# Side-chain replacements in a nanobody against Chloroflexota MutT

A lysine on a helix of the target stood out at this site, met by polar and nonpolar nanobody side chains alike. The target was DNA mismatch repair protein MutT from Chloroflexota, possibly a single domain of it.

Target sequence: MAKKSQNNFCSKCGYKLESIHNTQTSEFNCKKCNSTFYLDPKVAAVVIVKKQDKILLVKRSIEPHLGKWSLLSGYVNRGEKVEEAAIREVKEEVHIDVSITELQGVYSGLSPVVIVVFHAVHNSGELSISNEVSDFKWVKNEEIPELPFIYDQEIIKDYLLRIQNN

Starting nanobody: QVQLVESGGGLVQSGDSLRLSCTASGRISNLLSIGWYRQAPGKRRELVADITRGGYLKYADSVKGRFTISRDNTKDTVYLQMNSLKPEDTAVYYCNALKSGRYRLYWGKGTQVTVSS

However plausible, the structures and binding effects described here were computed, not measured. Numbering is sequential along each chain and follows no antibody scheme.

That lysine, target K157, formed a salt bridge with binder D50 and hydrogen bonds with binder S33 and N96, while binder L98 and L105 lay against it. The nanobody's CDR3 also ran along the target loop from E142 to L147. Each trial modified the best design so far, called the template.

## Trial 1: L32->H

Relative to the template, L32->H was predicted to disfavor complex formation. In CDR1, L32 had rested against target E146 and Q153, with a backbone hydrogen bond to Q153. Histidine kept only the Q153 packing, and binder R104 lost its hydrogen bond to the target E142 backbone. The polar ring probably fitted less well than leucine.

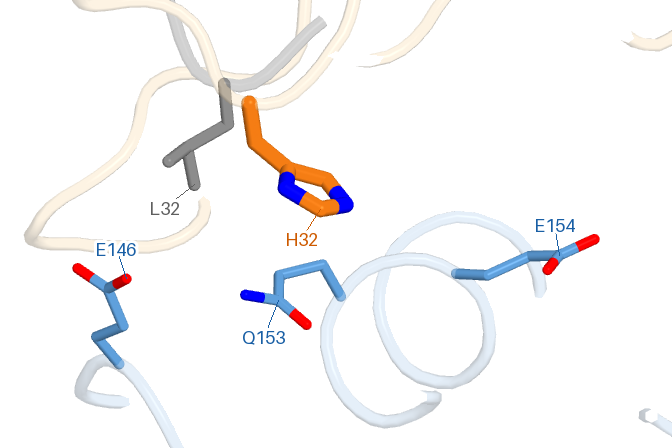
L32->H beside target E146, Q153 and E154, with the old side chain gray, the new one orange and target residues blue. Throughout, dashed lines are the polar contacts of just the one model drawn; the text follows the consensus of the predictions, so the two can differ.

## Trial 2: N30->D/Y56->S

With N30->D/Y56->S, predicted affinity held about steady, and the template was kept. Neither position 30 in CDR1 nor position 56 in CDR2 had a lasting target contact before or after, which may explain why adding a charge and removing a ring mattered little.

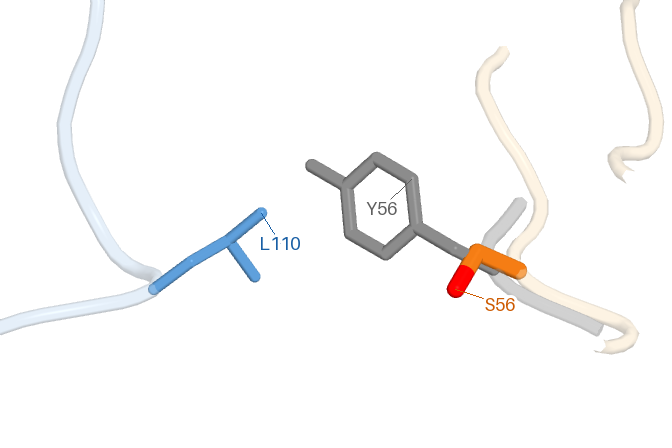
Y56->S, shown with target L110.

## Trial 3: L32->Q/S33->R

The modelled binding of L32->Q/S33->R was judged far worse than the template's. Binder L32 had contacted target E146 and Q153, and S33 had hydrogen-bonded to target K157, but the variant could not be placed reliably. Arginine may have crowded and repelled the lysine, although neither replacement was tested alone.

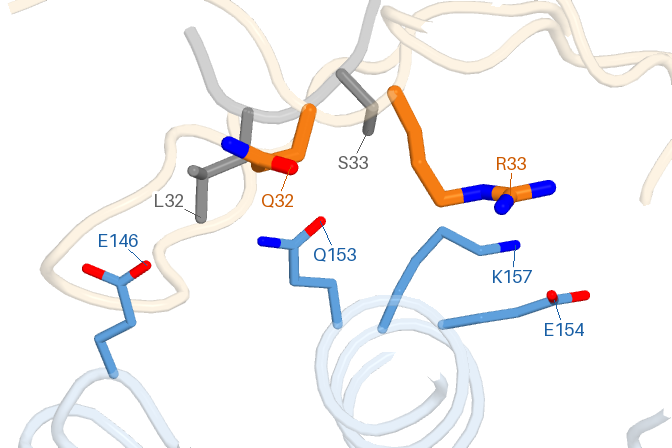
L32->Q/S33->R with target E146, Q153, E154 and K157.

## Trial 4: Y103->W

Predicted binding with Y103->W worsened sharply. This CDR3 tyrosine had nestled among target I144, P145, E146, Q153 and I156, pairing its backbone with that of I144 and hydrogen-bonding to the L147 backbone. No dependable complex emerged with tryptophan, whose larger ring and lack of a hydroxyl presumably did not suit the niche.

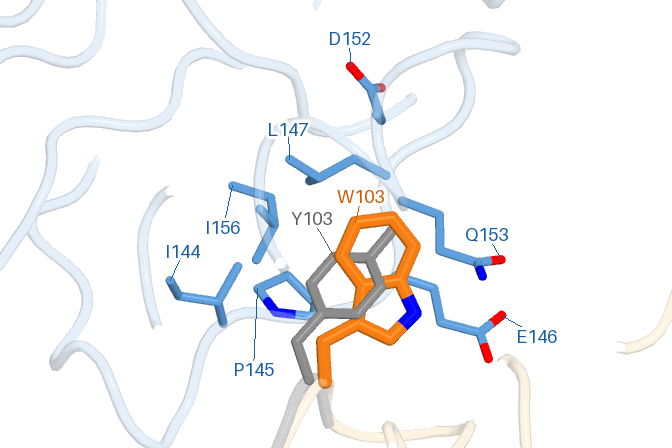
Y103->W among target I144 to L147, D152, Q153 and I156.

## Trial 5: L57->I/S100->G

The L57->I/S100->G variant was expected to bind more avidly than the template, and both replacements were carried forward. Position 57 in CDR2 made no stable target contact in either form, and position 100 in CDR3 still only grazed target E146, so the contacts did not explain the gain. Glycine may have eased a turn in the loop, but neither replacement could be credited separately.

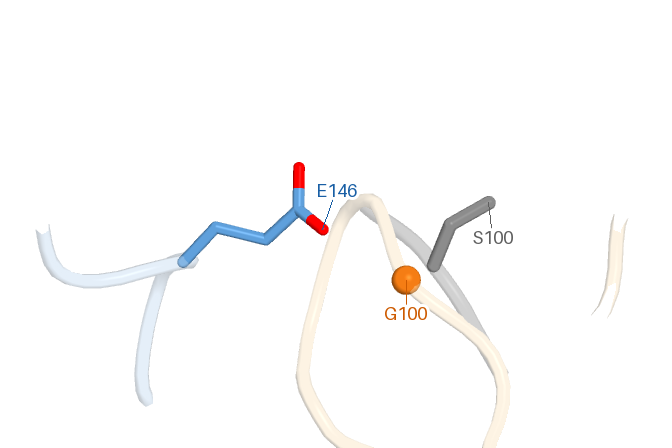
S100->G beside target E146.

## Trial 6: Y103->T

Next to the new template, Y103->T was computed to bind far worse, and its position on the target was uncertain. Threonine retained a hydroxyl, but was probably too short to reach the target L147 backbone or fill the ring's space against target P145, Q153 and I156.

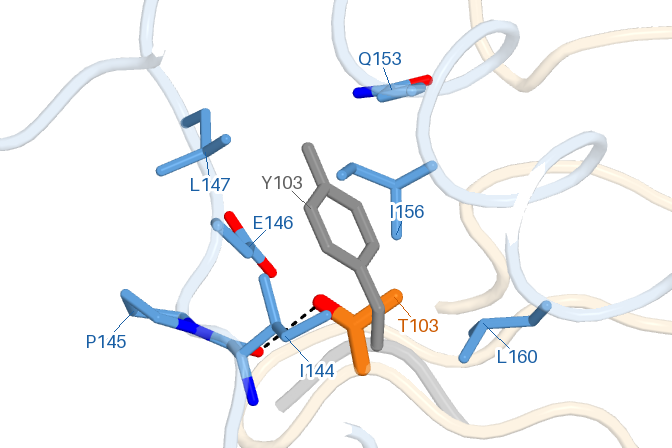
Y103->T among target I144 to L147, Q153 and I156.

## Trial 7: G100->K

In the prediction, G100->K seemed to disfavor complex formation relative to the template. Like glycine, lysine only brushed target E146, forming no salt bridge despite their opposite charges. The contacts left the loss unexplained, though the loop may have needed glycine's backbone freedom.

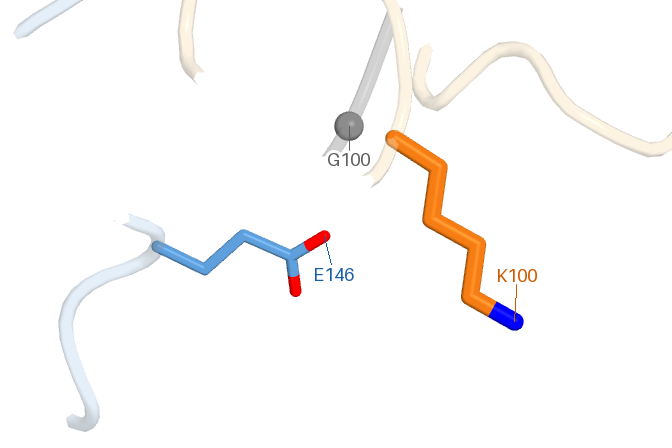
G100->K beside target E146.

## Trial 8: L32->S

When the binder carried L32->S, its predicted affinity fell. Leucine's packing and backbone hydrogen bond with target Q153 gave way to a serine hydrogen bond with the same residue. Binder T52 came to rest on Q153, and binder R53 gained a salt bridge with target E146. These additions apparently did not make up for leucine's nonpolar bulk.

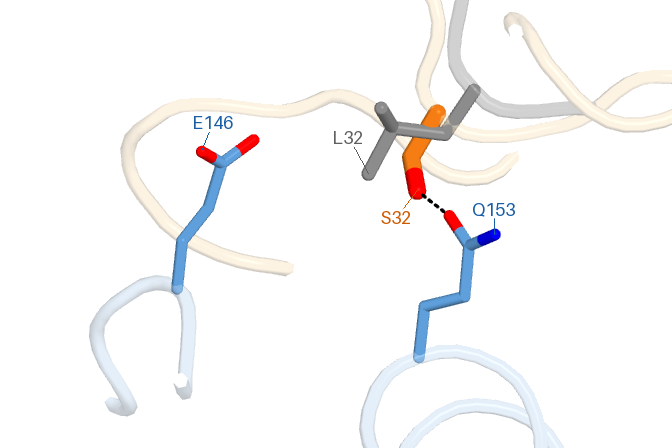
L32->S with target E146 and Q153.

## Trial 9: L32->S/L105->T

Against the template, computed binding for L32->S/L105->T was judged far worse, with no trustworthy binding arrangement. Binder L32 had contacted target Q153, while L105 in CDR3 had covered target K157, L160 and L161. Since L32->S alone had cost less, the smaller, more polar threonine probably deepened the loss by uncovering that hydrophobic patch.

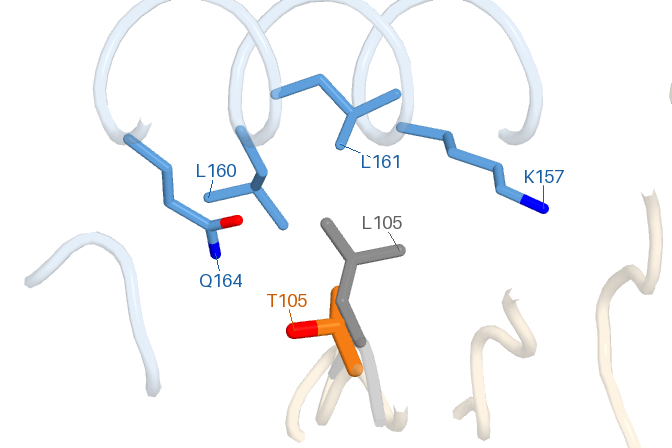
L105->T with target K157, L160, L161 and Q164.

## Trial 10: G100->F

Modelled binding with G100->F worsened greatly. Phenylalanine pressed against target E146, which glycine had scarcely reached, but a nonpolar ring is a poor partner for a carboxylate. Together with the lysine result, this suggested that the loop position was better left small.

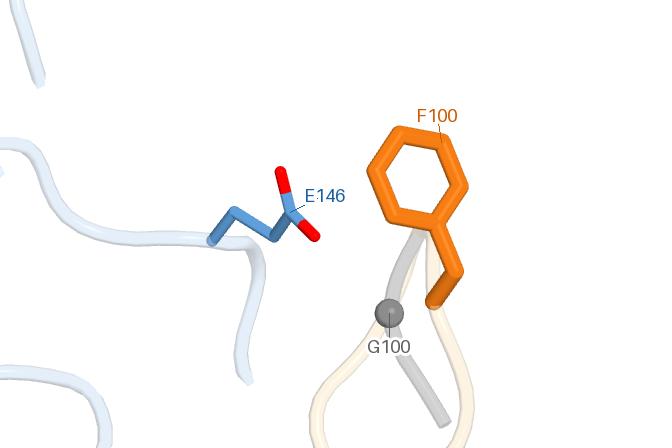
G100->F beside target E146.

## Trial 11: D50->N

The D50->N variant was expected to bind less avidly than the template. The salt bridge from this CDR2 position to target K157 became a hydrogen bond. Because asparagine is close to aspartate in size and shape, the loss pointed to the negative charge itself.

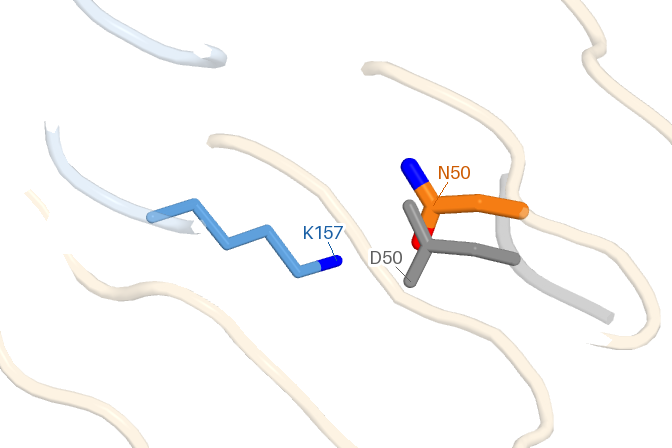
D50->N beside target K157.

## Trial 12: R102->N/Y103->A

Next to the template, R102->N/Y103->A was predicted to bind far worse. Asparagine lay against target E143 as arginine had. Alanine kept the backbone pairing and packing with target I144 but lost tyrosine's contacts with P145, E146, L147, Q153 and I156.

Target Q153 also lost its hydrogen bond with the binder L32 backbone and its packing with binder L98, while binder R53 gained a salt bridge to target E146. The missing ring was the likelier cause, though the trial did not isolate it.

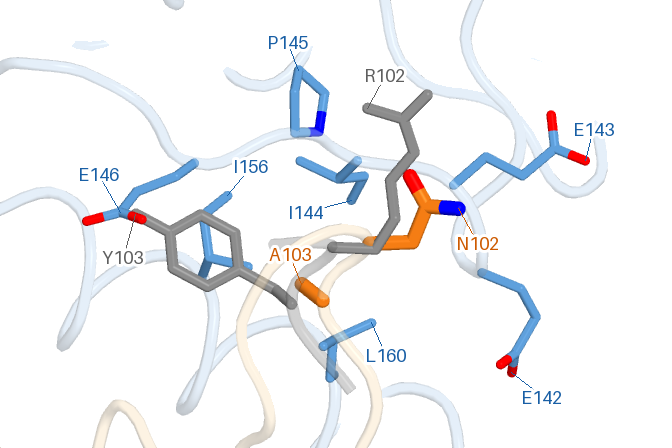
R102->N/Y103->A with target E142 to E146, I156 and L160.

## Trial 13: L105->E

Relative to the template, L105->E was predicted to disfavor complex formation strongly, and no convincing placement was found. Leucine had lain across target K157, L160 and L161. Burying a carboxylate against those leucines probably cost more than any attraction to the lysine could repay.

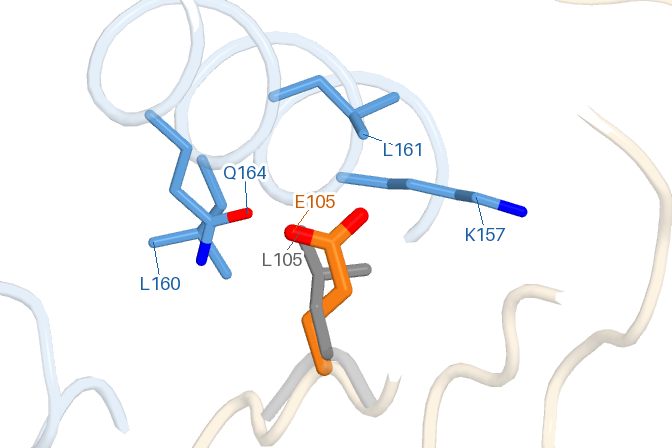
L105->E laid onto the earlier design's pose, with target K157, L160, L161 and Q164.

## Trial 14: T52->S/Y103->N

With T52->S/Y103->N, expected affinity fell steeply, and the complex could not be modelled reliably. T52 in CDR2 had only skimmed target Q153, whereas Y103 had spanned the target's loop and helix. Losing tyrosine again seemed the main problem, although a contribution from T52->S remained possible.

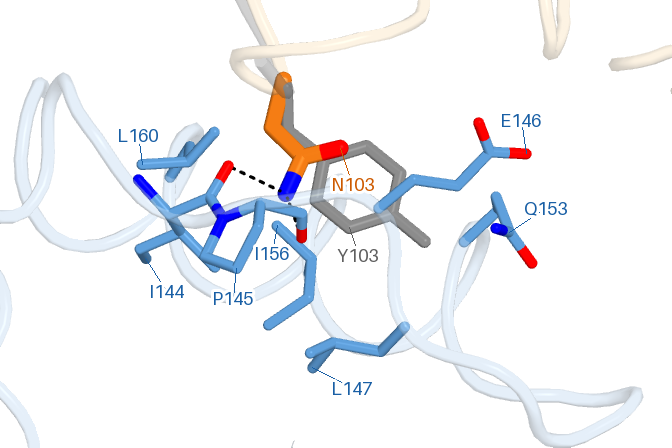
Y103->N among target I144 to L147, Q153 and I156.

## Trial 15: L98->F

The predicted binding of L98->F was judged better, and the variant became the template. In CDR3, phenylalanine rested on target Q153 and K157 as leucine had, perhaps covering their aliphatic stems more fully.

Binder R45 gained a backbone hydrogen bond to target N165. Meanwhile, binder L32 lost its backbone hydrogen bond to target Q153, binder K58 its salt bridge to target E154, and binder L105 its contact with target K157. These mixed changes did not clearly explain the gain.

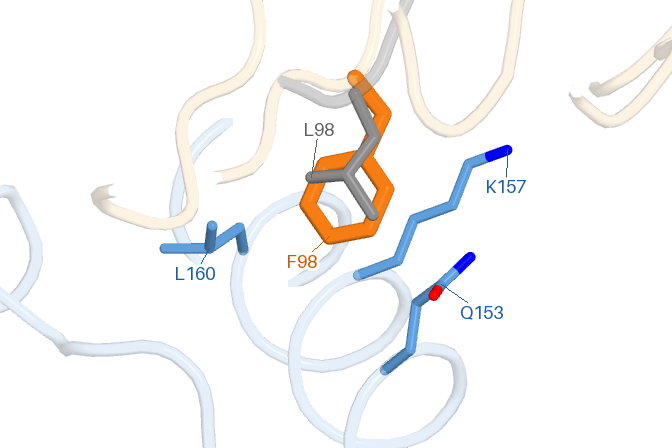
L98->F with target Q153, K157 and L160.

## Trial 16: R102->P

Computed binding with R102->P improved, and proline joined the template. It preserved arginine's packing against target E143, although binder G101 lost its backbone hydrogen bond to target E146. No new contact accounted for the gain, but proline may have stiffened CDR3 in a shape suited to the target loop.

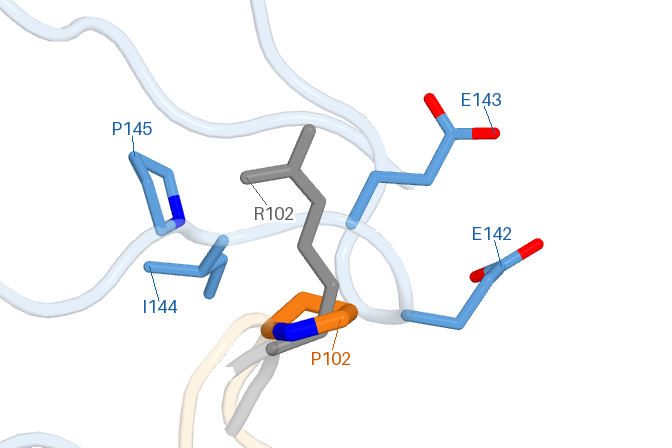
R102->P alongside target E142, E143, I144 and P145.

## Trial 17: L32->I/F98->D

The L32->I/F98->D variant was expected to bind far less avidly than the template and had no well-defined position on the target. Both original residues had contacted target Q153, and F98 had also covered target K157. Trading that ring for a short, charged side chain probably removed useful packing, though isoleucine's share of the loss was unknown.

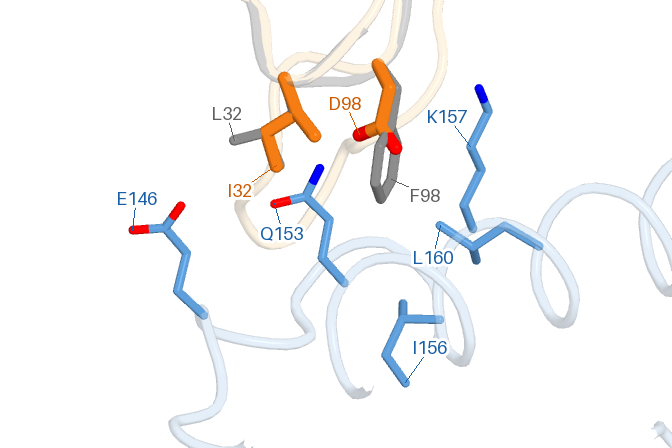
L32->I/F98->D laid onto the earlier design's pose, with target E146, Q153, I156, K157 and L160.

## Trial 18: L105->Q

Next to the template, L105->Q was modelled to bind far worse. Leucine had contacted target L160, L161 and Q164, whereas glutamine kept only L161 and added a hydrogen bond to the target K157 backbone. Binder K58 regained its salt bridge with target E154, but binder W107 lost its hydrogen bond to target Q164. Polar contacts appeared to be a poor exchange for hydrophobic cover here.

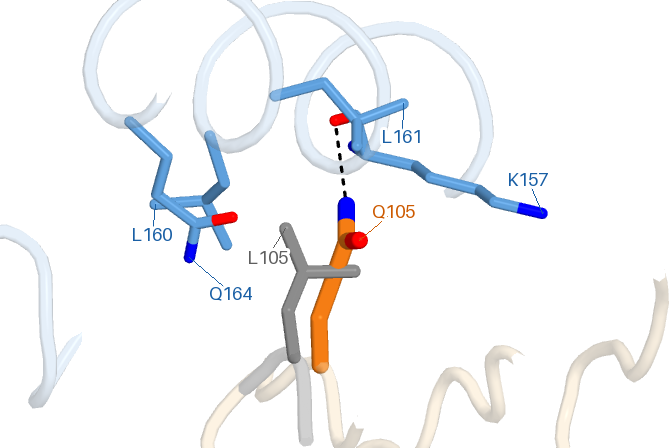
L105->Q with target K157, L160, L161 and Q164.

## The resulting design: L57->I/L98->F/S100->G/R102->P

The best design came from trial 16. It was predicted to bind far better than the starting nanobody, and its interface was modelled with confidence.

Final nanobody: QVQLVESGGGLVQSGDSLRLSCTASGRISNLLSIGWYRQAPGKRRELVADITRGGYIKYADSVKGRFTISRDNTKDTVYLQMNSLKPEDTAVYYCNAFKGGPYRLYWGKGTQVTVSS

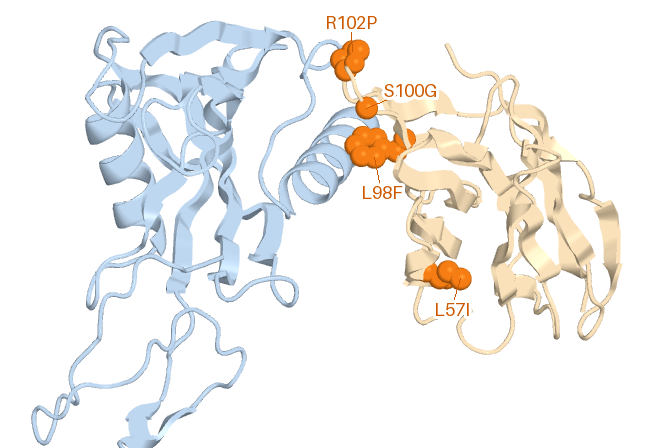
The whole final complex, with the target pale blue, the binder pale orange and side chains that differ from the start as orange spheres.

## What the predictions favored

The predictions favored tyrosine at binder position 103, with its ring between the target's loop and helix and its hydroxyl reaching the target L147 backbone. They also favored leucine at binder position 105, over target L160 and L161. Every variant that replaced either residue fared far worse. Framework Y37 and W107 also covered target L161, but were never varied.

Around target K157 and Q153, the preferred binder offered a negative charge at position 50, phenylalanine at 98 and leucine at 32, and kept the small hydrogen-bonding S33. Along the acidic target loop, glycine at binder position 100 and proline at 102 did better than lysine and arginine, respectively, suggesting that loop shape counted for more there than opposite charge.

The predictions argued against bulk at binder position 100, polar or charged side chains at 32 and 105 (and probably 98), and a neutral amide at 50. New hydrogen bonds or salt bridges did not rescue variants that gave up the nonpolar side chains at 32, 103 or 105.